Client: How can a small helical binder cover a site where greasy side chains lie among acidic and basic ones? The target is a bacterial ribosomal-protein-alanine N-acetyltransferase.

Target sequence: MKKLPYSVRPAAEEDLFQVVDIEARSNRPPWAIEAFRAELEKPHAHFWVVTDNETDAEVLAYAVFALPADQAHIQTVAVRPDHRRQGLAQHLLRKMISFAMKNEADSLILELRKGNEAAMKLYQSVGFDVIRSQEKFYPDGEGAYVMVYKTEREKLSGDPDVDFDAGGDAEKLPIGADGKPNLN

Starting binder: MEEFLEFLKGLDPPYLRFMKLHFEYVIMEMKKEGHSDEEIMKELLKKFKKYVKGLIEEVESFLKNQ

This is the structural model for those sequences.
Amino acid sequence: MKKLPYSVRPAAEEDLFQVVDIEARSNRPPWAIEAFRAELEKPHAHFWVVTDNETDAEVLAYAVFALPADQAHIQTVAVRPDHRRQGLAQHLLRKMISFAMKNEADSLILELRKGNEAAMKLYQSVGFDVIRSQEKFYPDGEGAYVMVYKTEREKLSGDPDVDFDAGGDAEKLPIGADGKPNLN
Amino acid sequence: MEEFLEFLKGLDPPYLRFMKLHFEYVIMEMKKEGHSDEEIMKELLKKFKKYVKGLIEEVESFLKNQ
């Protein structure tokens, strides 16, 4: 796979004006800057940006998700309009899925506008499925689909490695009768 | 103090929504797998405890950073 000319890192205060600008062109209603700033400090929140490799300053995309228990909740994902359809959102989603698996989440979940066919196809392409819909979810009366990615523990043992876990010390050992790894 | 009250406003609705969505998913999956209502309620209680622990941690983190 050809290496893309961008990187993913945690967001910082300095990113917020660019994030808000993208948000205003991506969501209705858009999150306020104070909401993004709060996500920088929450212990179970994960706020990531995609930046160009050369400067590490130009924000091309972002995602916010929370993992307060066993389910990751994707709150927002957006790509700057002039960089859409270049795999940035898909790349972010795959990193979020890998992170959730590393942190033993049962699933990732999200809501999206029923009319957002592009996002629907994107989420389905990485393995999300619609599990139900909700009527009048958004302020303008549009409904939402609820979509879930089921993280199956056995995926890690049989699937191609995801870079986040390639160098870890996780051991894939047989489980003994007491439910603990067999170290002998 | 005013910063703490703003923190609290940002905490409630998202955290309850996360918990509701998670519980709905767990109920759906466990019913599909044939689990009893008793088994489902036991699992939901286990997850509820995790959400409460997480909420306490968020409040504690905010107060330490004041």
């Amino acid at each position: 796979m050809k290496k893309l000319p961008y990187s993913v890192r945690p967001a910082a205060e300095e990113d917020l004006f660019q994030v808000v600008d993208i948000e205003a062109r991506s969501n209705r209603p858009p999150w306020a800057i104070e909401a993004f700033r709060a996500e920088l400090e929450k212990p179970h929140a994960h706020f990531w940006v995609v930046t160009d490799n050369e400067t590490d300053a130009e924000v091309l995309a972002y995602a916010v998700f929370a993992l307060p228990a066993d389910q990751a909740h994707i709150q927002t994902v957006a790509v700057r309009p002039d960089h859409r359809r270049q795999g940035l959102a898909q790349h972010l989603l795959r990193k979020m899925i890998s992170f959730a698996m590393k942190n033993e989440a049962d699933s990732l979940i999200l809501e999206l506008r029923k009319g957002n066919e592009a996002a629907m196809k994107l989420y389905q392409s990485v393995g999300f499925d619609v599990i139900r819909s909700q009527e009048k979810f958004y302020p303008d009366g549009e409904g939402a689909y609820v979509m879930v990615y089921k993280t199956e523990r056995e995926k890690l043992s049989g699937d191609p490695d995801v870079d986040f876990d390639a160098g870890g010390d996780a051991e894939k050992l047989p489980i003994g009768a007491d439910g603990k790894p067999n170290l002998n | 103090m005013e910063e703490f009250l703003e923190f609290l406003k940002g905490l409630d609705p998202p955290y309850l929504r996360f918990m509701k969505l998670h519980f709905e998913y767990v109920i759906m999956e466990m019913k599909k797998e044939g689990h009893s209502d008793e088994e489902i309620m036991k699992e939901l209680l286990k997850k509820f405890k995790k959400y409460v622990k997480g909420l306490i941690e968020e409040v504690e983190s905010f107060l330490k950073n004041q």

Consultant: It has to bury nonpolar surface while accommodating the charges. Here the binder's first helix lies mainly across target strands, and its second meets loops. All structures and binding outcomes we discuss come from computation, not experiment.

Client: What does Y25L do? The binder's Tyr25 rests against the target's Ser107 and Val148.

Consultant: It performs about the same in silico, so the parent sequence, meaning the best so far, stays. Leucine keeps the target's Val148 and trades Ser107 for Ile131, suggesting that a ring is optional.

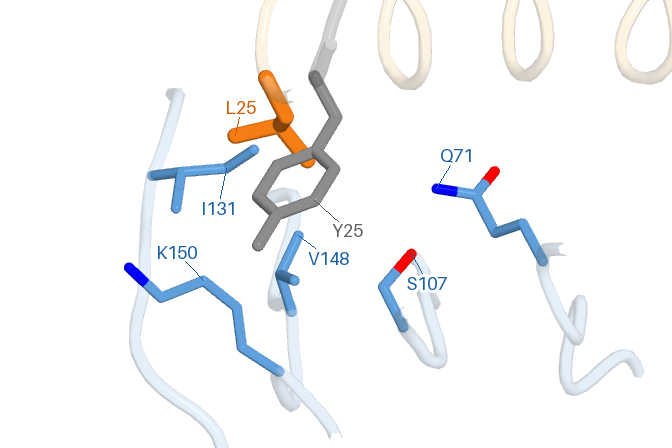
Y25L near the target's Ser107, Ile131 and Val148, with the old side chain gray, the new one orange and target residues blue. Here and below, any dashes link polar atoms that lie close in one sampled model; a bond that most other predictions lack is treated as absent in the text.

Client: And K50R/Y51R? In the second helix, Lys50 forms a salt bridge with the target's Asp70, while Tyr51 leans on its Pro68 and Ala69.

Consultant: The pair underperforms in silico, with no reliable placement on the target. Replacing a ring with a charge beside nonpolar residues may be costly, but neither change is isolated.

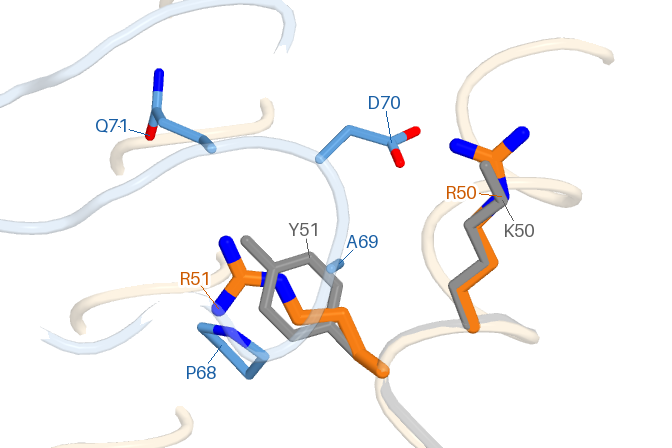
K50R/Y51R overlaid on the parent's pose, beside the target's Pro68, Ala69 and Asp70.

Client: E24K reverses a charge that pairs with the target's Arg132. What follows?

Consultant: The variant is level with its parent in silico and is not kept. Lysine puts like charges close together, while the binder's Leu21 gains contact with the target's Glu111. The salt bridge seems dispensable.

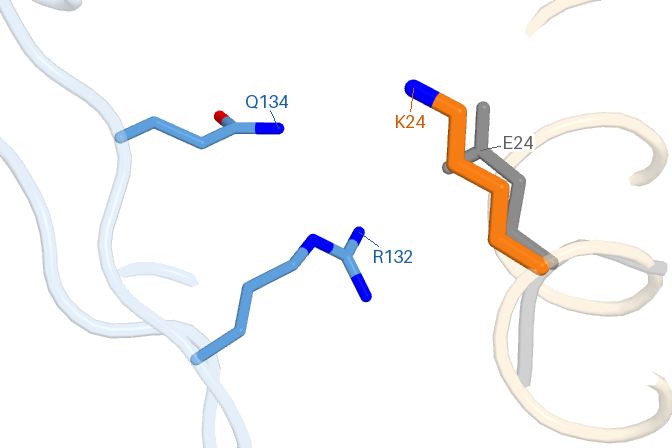
E24K near the target's Arg132 and Gln134, with the old binder overlaid on the new pose.

Client: What about Y25P, replacing the tyrosine on the target's Ser107 and Val148?

Consultant: It underperforms in silico, and its docking is uncertain. Proline lacks a backbone amide hydrogen and probably distorts the first helix.

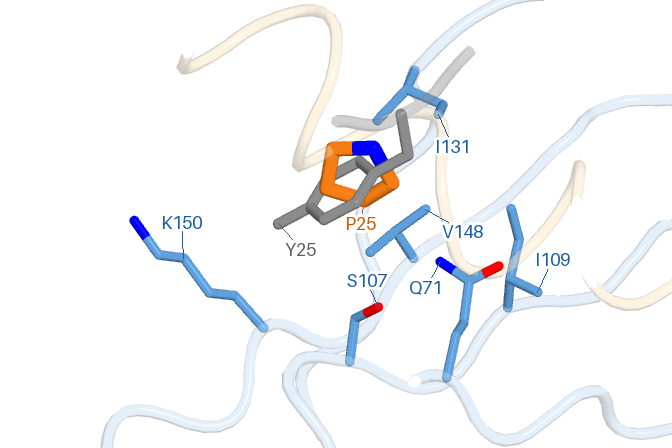
Y25P overlaid on the parent's pose, near the target's Ser107, Ile131 and Val148.

Client: Leu21, in that helix, sits against the target's Ile109. How does L21V fare?

Consultant: In silico it underperforms, leaving no dependable pose. Valine is shorter and branches next to the backbone, so it may both reach less far and suit the helix less well.

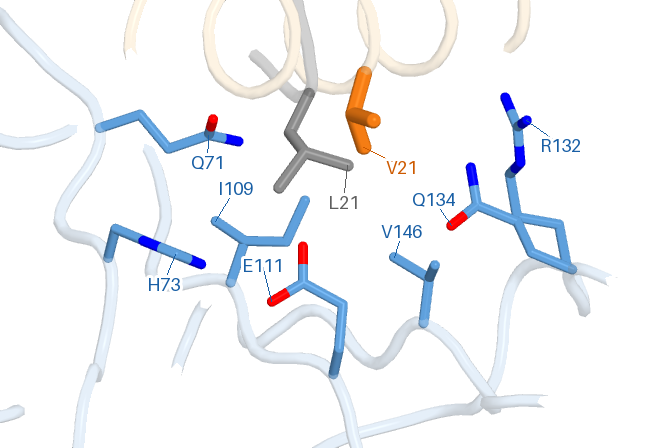
L21V among the target's Ile109, Glu111 and Val146.

Client: E33D shortens a glutamate that only grazes the target's Lys150. Does that register?

Consultant: This variant underperforms in silico and cannot be placed with confidence. So marginal a contact hardly explains that, though aspartate's weaker helix preference might.

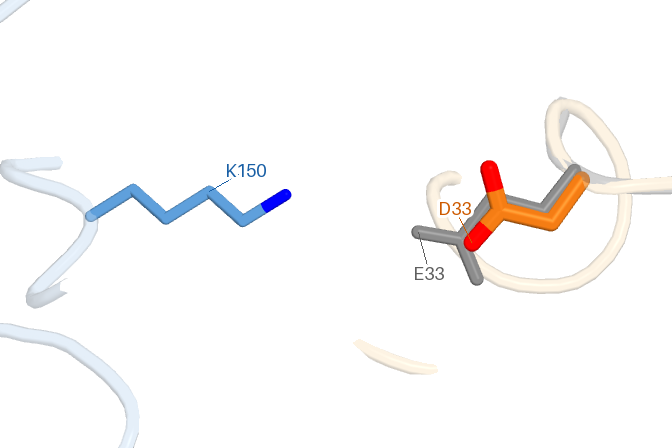
E33D overlaid on the parent's pose, near the target's Lys150.

Client: And L55M, at a second-helix position with no lasting target contact?

Consultant: It outperforms in silico and becomes the parent sequence. Methionine also stays off the target, although the binder's Leu21 gains contact with the target's Glu111. Any benefit is presumably indirect, perhaps through how the helices fit together.

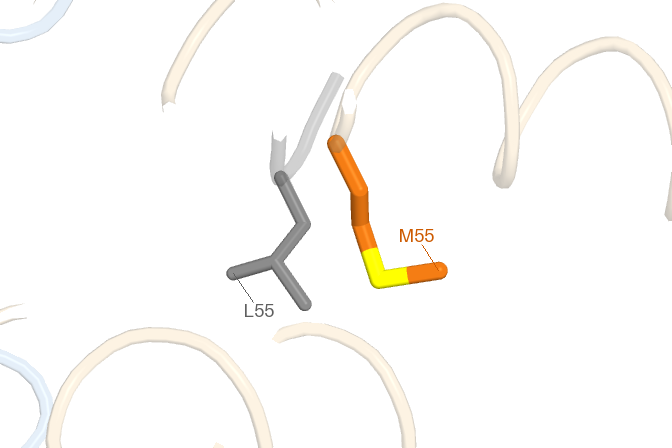
L55M, with no target residue near enough to draw.

Client: Glu6 makes a salt bridge to the target's Lys180. What happens with E6I?

Consultant: Performance in silico is essentially unchanged, so the parent stays. Isoleucine makes no persistent contact, suggesting that this charge pair contributes little.

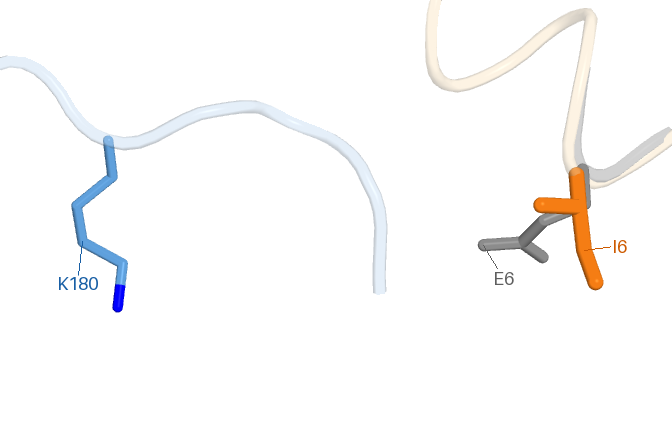
E6I near the target's Lys180.

Client: Tyr25 now touches the target's Ser107, Val148 and Lys150. What of Y25N?

Consultant: It underperforms in silico by a wide margin, with no trustworthy pose. Asparagine is short, polar and a poor helix former, so it probably covers this patch badly.

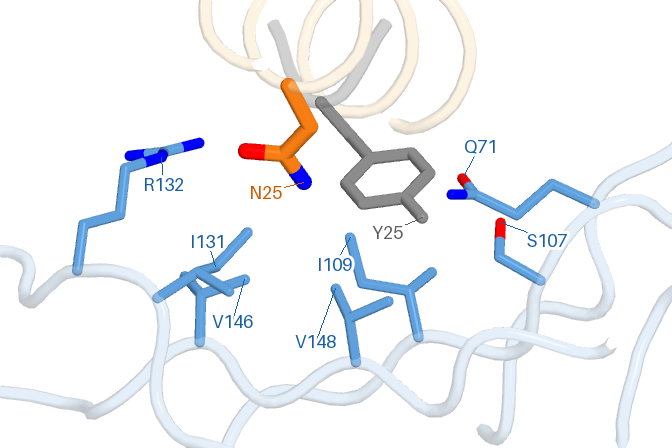
Y25N overlaid on the parent's pose, near the target's Ser107, Ile131 and Val148.

Client: And Y25F, removing just the hydroxyl from that tyrosine?

Consultant: That ties with the parent in silico and is set aside. Phenylalanine meets the same target residues, so the hydroxyl appears unnecessary.

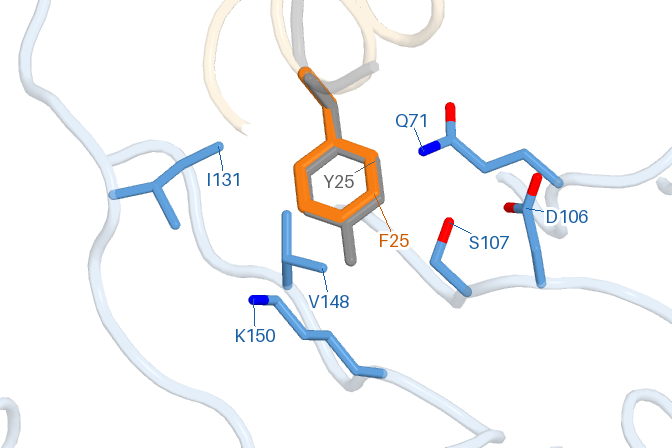
Y25F beside the target's Ser107, Val148 and Lys150.

Client: Arg17 pairs with the target's Glu111 and lies against its Phe137. What does R17H do?

Consultant: It holds even in silico, leaving the parent in place. Histidine touches both residues and hydrogen-bonds to Glu111, which apparently substitutes for the salt bridge.

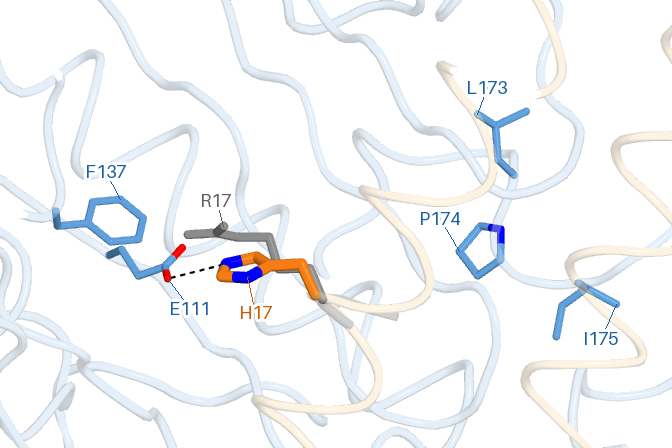
R17H beside the target's Glu111 and Phe137.

Client: How about Y25Q, putting an amide where the ring meets the target's Ser107, Val148 and Lys150?

Consultant: In silico it roughly matches the parent, which stays. Glutamine hydrogen-bonds to the target's Gln71 and touches its Ile131 and Val148. The binder's Leu21 loses the target's Ile109, and its His22 loses hydrogen bonds to Gln71 and Asp106. Since glutamine is tolerated and asparagine is not, reach and helix preference may matter more than polarity.

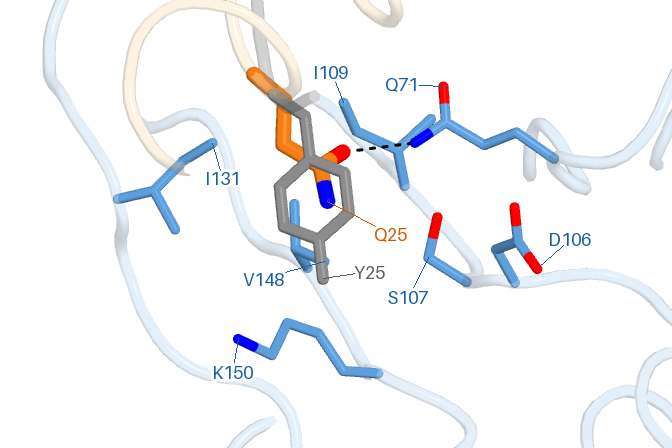
Y25Q near the target's Gln71, Ile131 and Val148.

Client: L21I/Y25D alters that same tyrosine along with Leu21, which now contacts the target's Ile109, Glu111 and Val146. What is the result?

Consultant: The variant underperforms heavily in silico, and its position is unresolved. Isoleucine branches like valine, and aspartate is short like asparagine. Both echo earlier setbacks, but their effects cannot be separated.

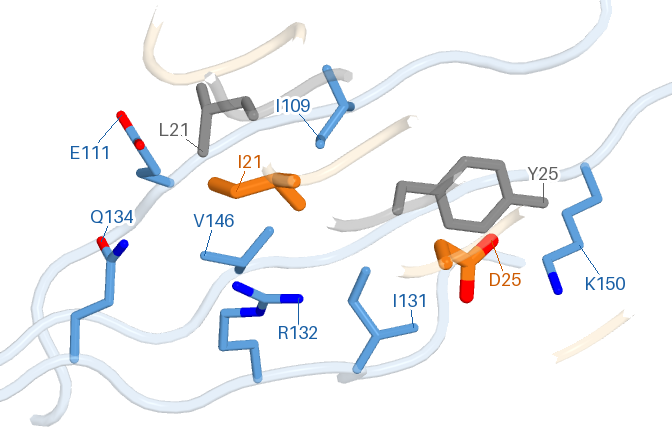
L21I/Y25D near the target's Ile109, Glu111, Ile131 and Val146.

Client: Phe18 nestles against the target's Ala66, Pro68 and His73. What about F18L?

Consultant: Leucine underperforms in silico. It retains Pro68 and His73 but loses Ala66. The binder's Leu21 also leaves the target's Glu111, and its Tyr51 loses a hydrogen bond to His73. The larger ring probably fills this spot better and steadies its neighbours.

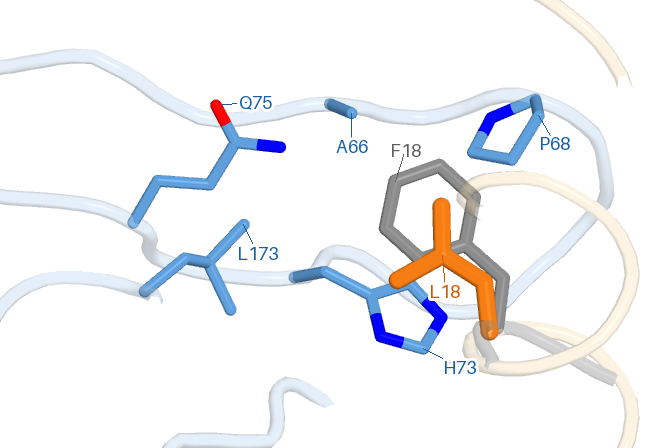
F18L beside the target's Ala66, Pro68 and His73.

Client: K50M removes a lysine that touches the target's Ala69 and pairs with its Asp70. How does it compare?

Consultant: It outperforms in silico and is carried forward. Methionine lies against both residues, and the binder's Lys47 adds contact with Asp70. Nonpolar coverage may be worth more here than another charge facing that aspartate.

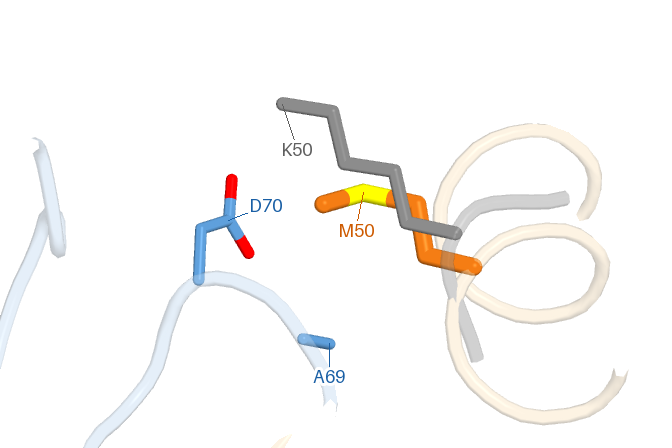
K50M beside the target's Ala69 and Asp70.

Client: And P14Q? Pro14, in the first helix, has no consistent target contact.

Consultant: In silico this outperforms the parent sequence and replaces it. Glutamine hydrogen-bonds to the target's Lys42, so the gain plausibly comes from reaching a polar partner that proline cannot.

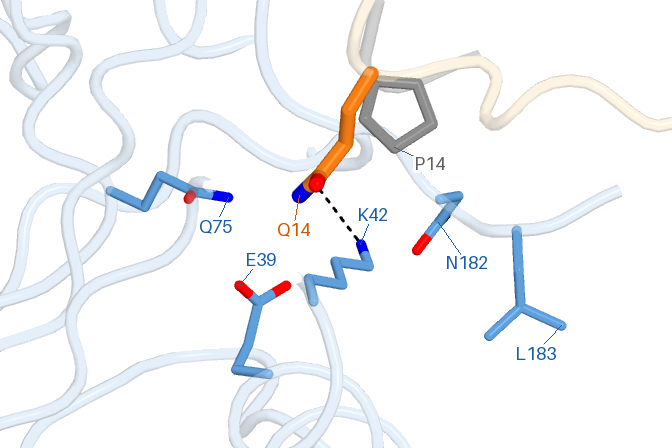
P14Q near the target's Glu39, Lys42 and Gln75.

Client: What does P13A/S61H do? Pro13 makes no regular target contact, and Ser61, in the second helix, touches the target's Pro43.

Consultant: Together they outperform in silico, and both are kept. Ala13 remains off the target, while His61 keeps Pro43 and hydrogen-bonds to the backbone of the target's Glu41. The binder's Gln14 and Phe18 gain the target's Gln75, and its Glu58 gains Lys42, though Gly54 loses a backbone hydrogen bond to the target's His44. Histidine's reach may help, but credit belongs to the pair.

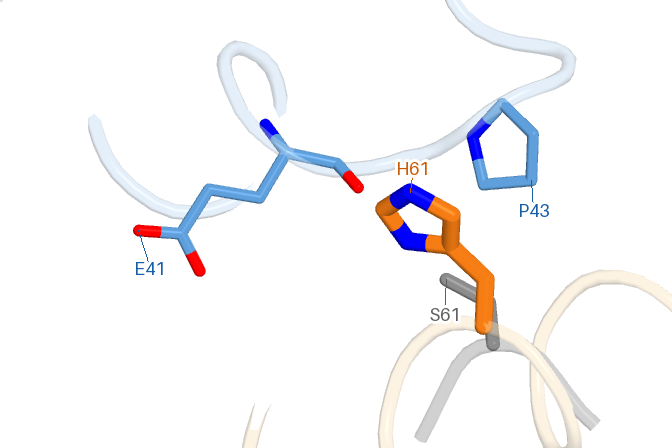
S61H beside the target's Glu41 and Pro43.

Client: Which design comes out best overall?

Consultant: The one carrying P13A/P14Q/K50M/L55M/S61H. It far outperforms the start in silico, with a confidently predicted interface.

Final binder: MEEFLEFLKGLDAQYLRFMKLHFEYVIMEMKKEGHSDEEIMKELLKKFKMYVKGMIEEVEHFLKNQ

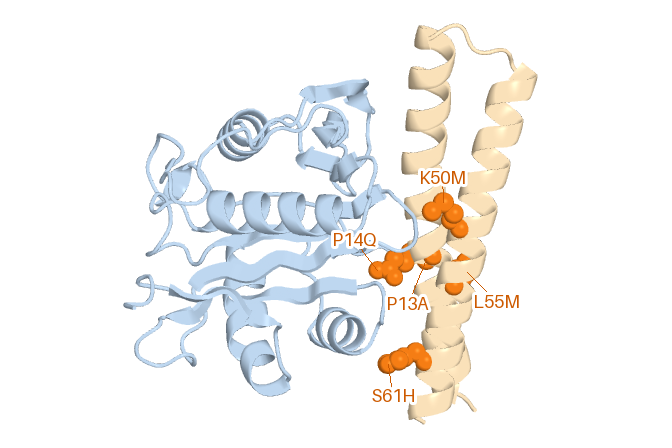
The final complex, with the target pale blue, the binder pale orange and the changed side chains as orange spheres.

Client: So what does this target want from a binder?

Consultant: The predictions favor a first helix with an aromatic ring at 18, against the target's Ala66, Pro68 and His73, and leucine at 21, over its Ile109 and Val146. Position 25 accepts tyrosine, phenylalanine, leucine or glutamine, all reaching the target's Val148. Glutamine at 14 bonds to its Glu39, Lys42 and Gln75 in the final model, and arginine or histidine at 17 suits its Glu111.

On the second helix, they favor methionine at 50 and 55, with Tyr51 retained beside the target's Pro68 and Ala69. Histidine at 61 is favored in combination with alanine at 13. The salt bridges from binder positions 6 and 24 look optional.

They disfavor proline or short polar residues at 25, branching near the backbone at 21, leucine at 18, aspartate at 33, and arginines together at 50 and 51.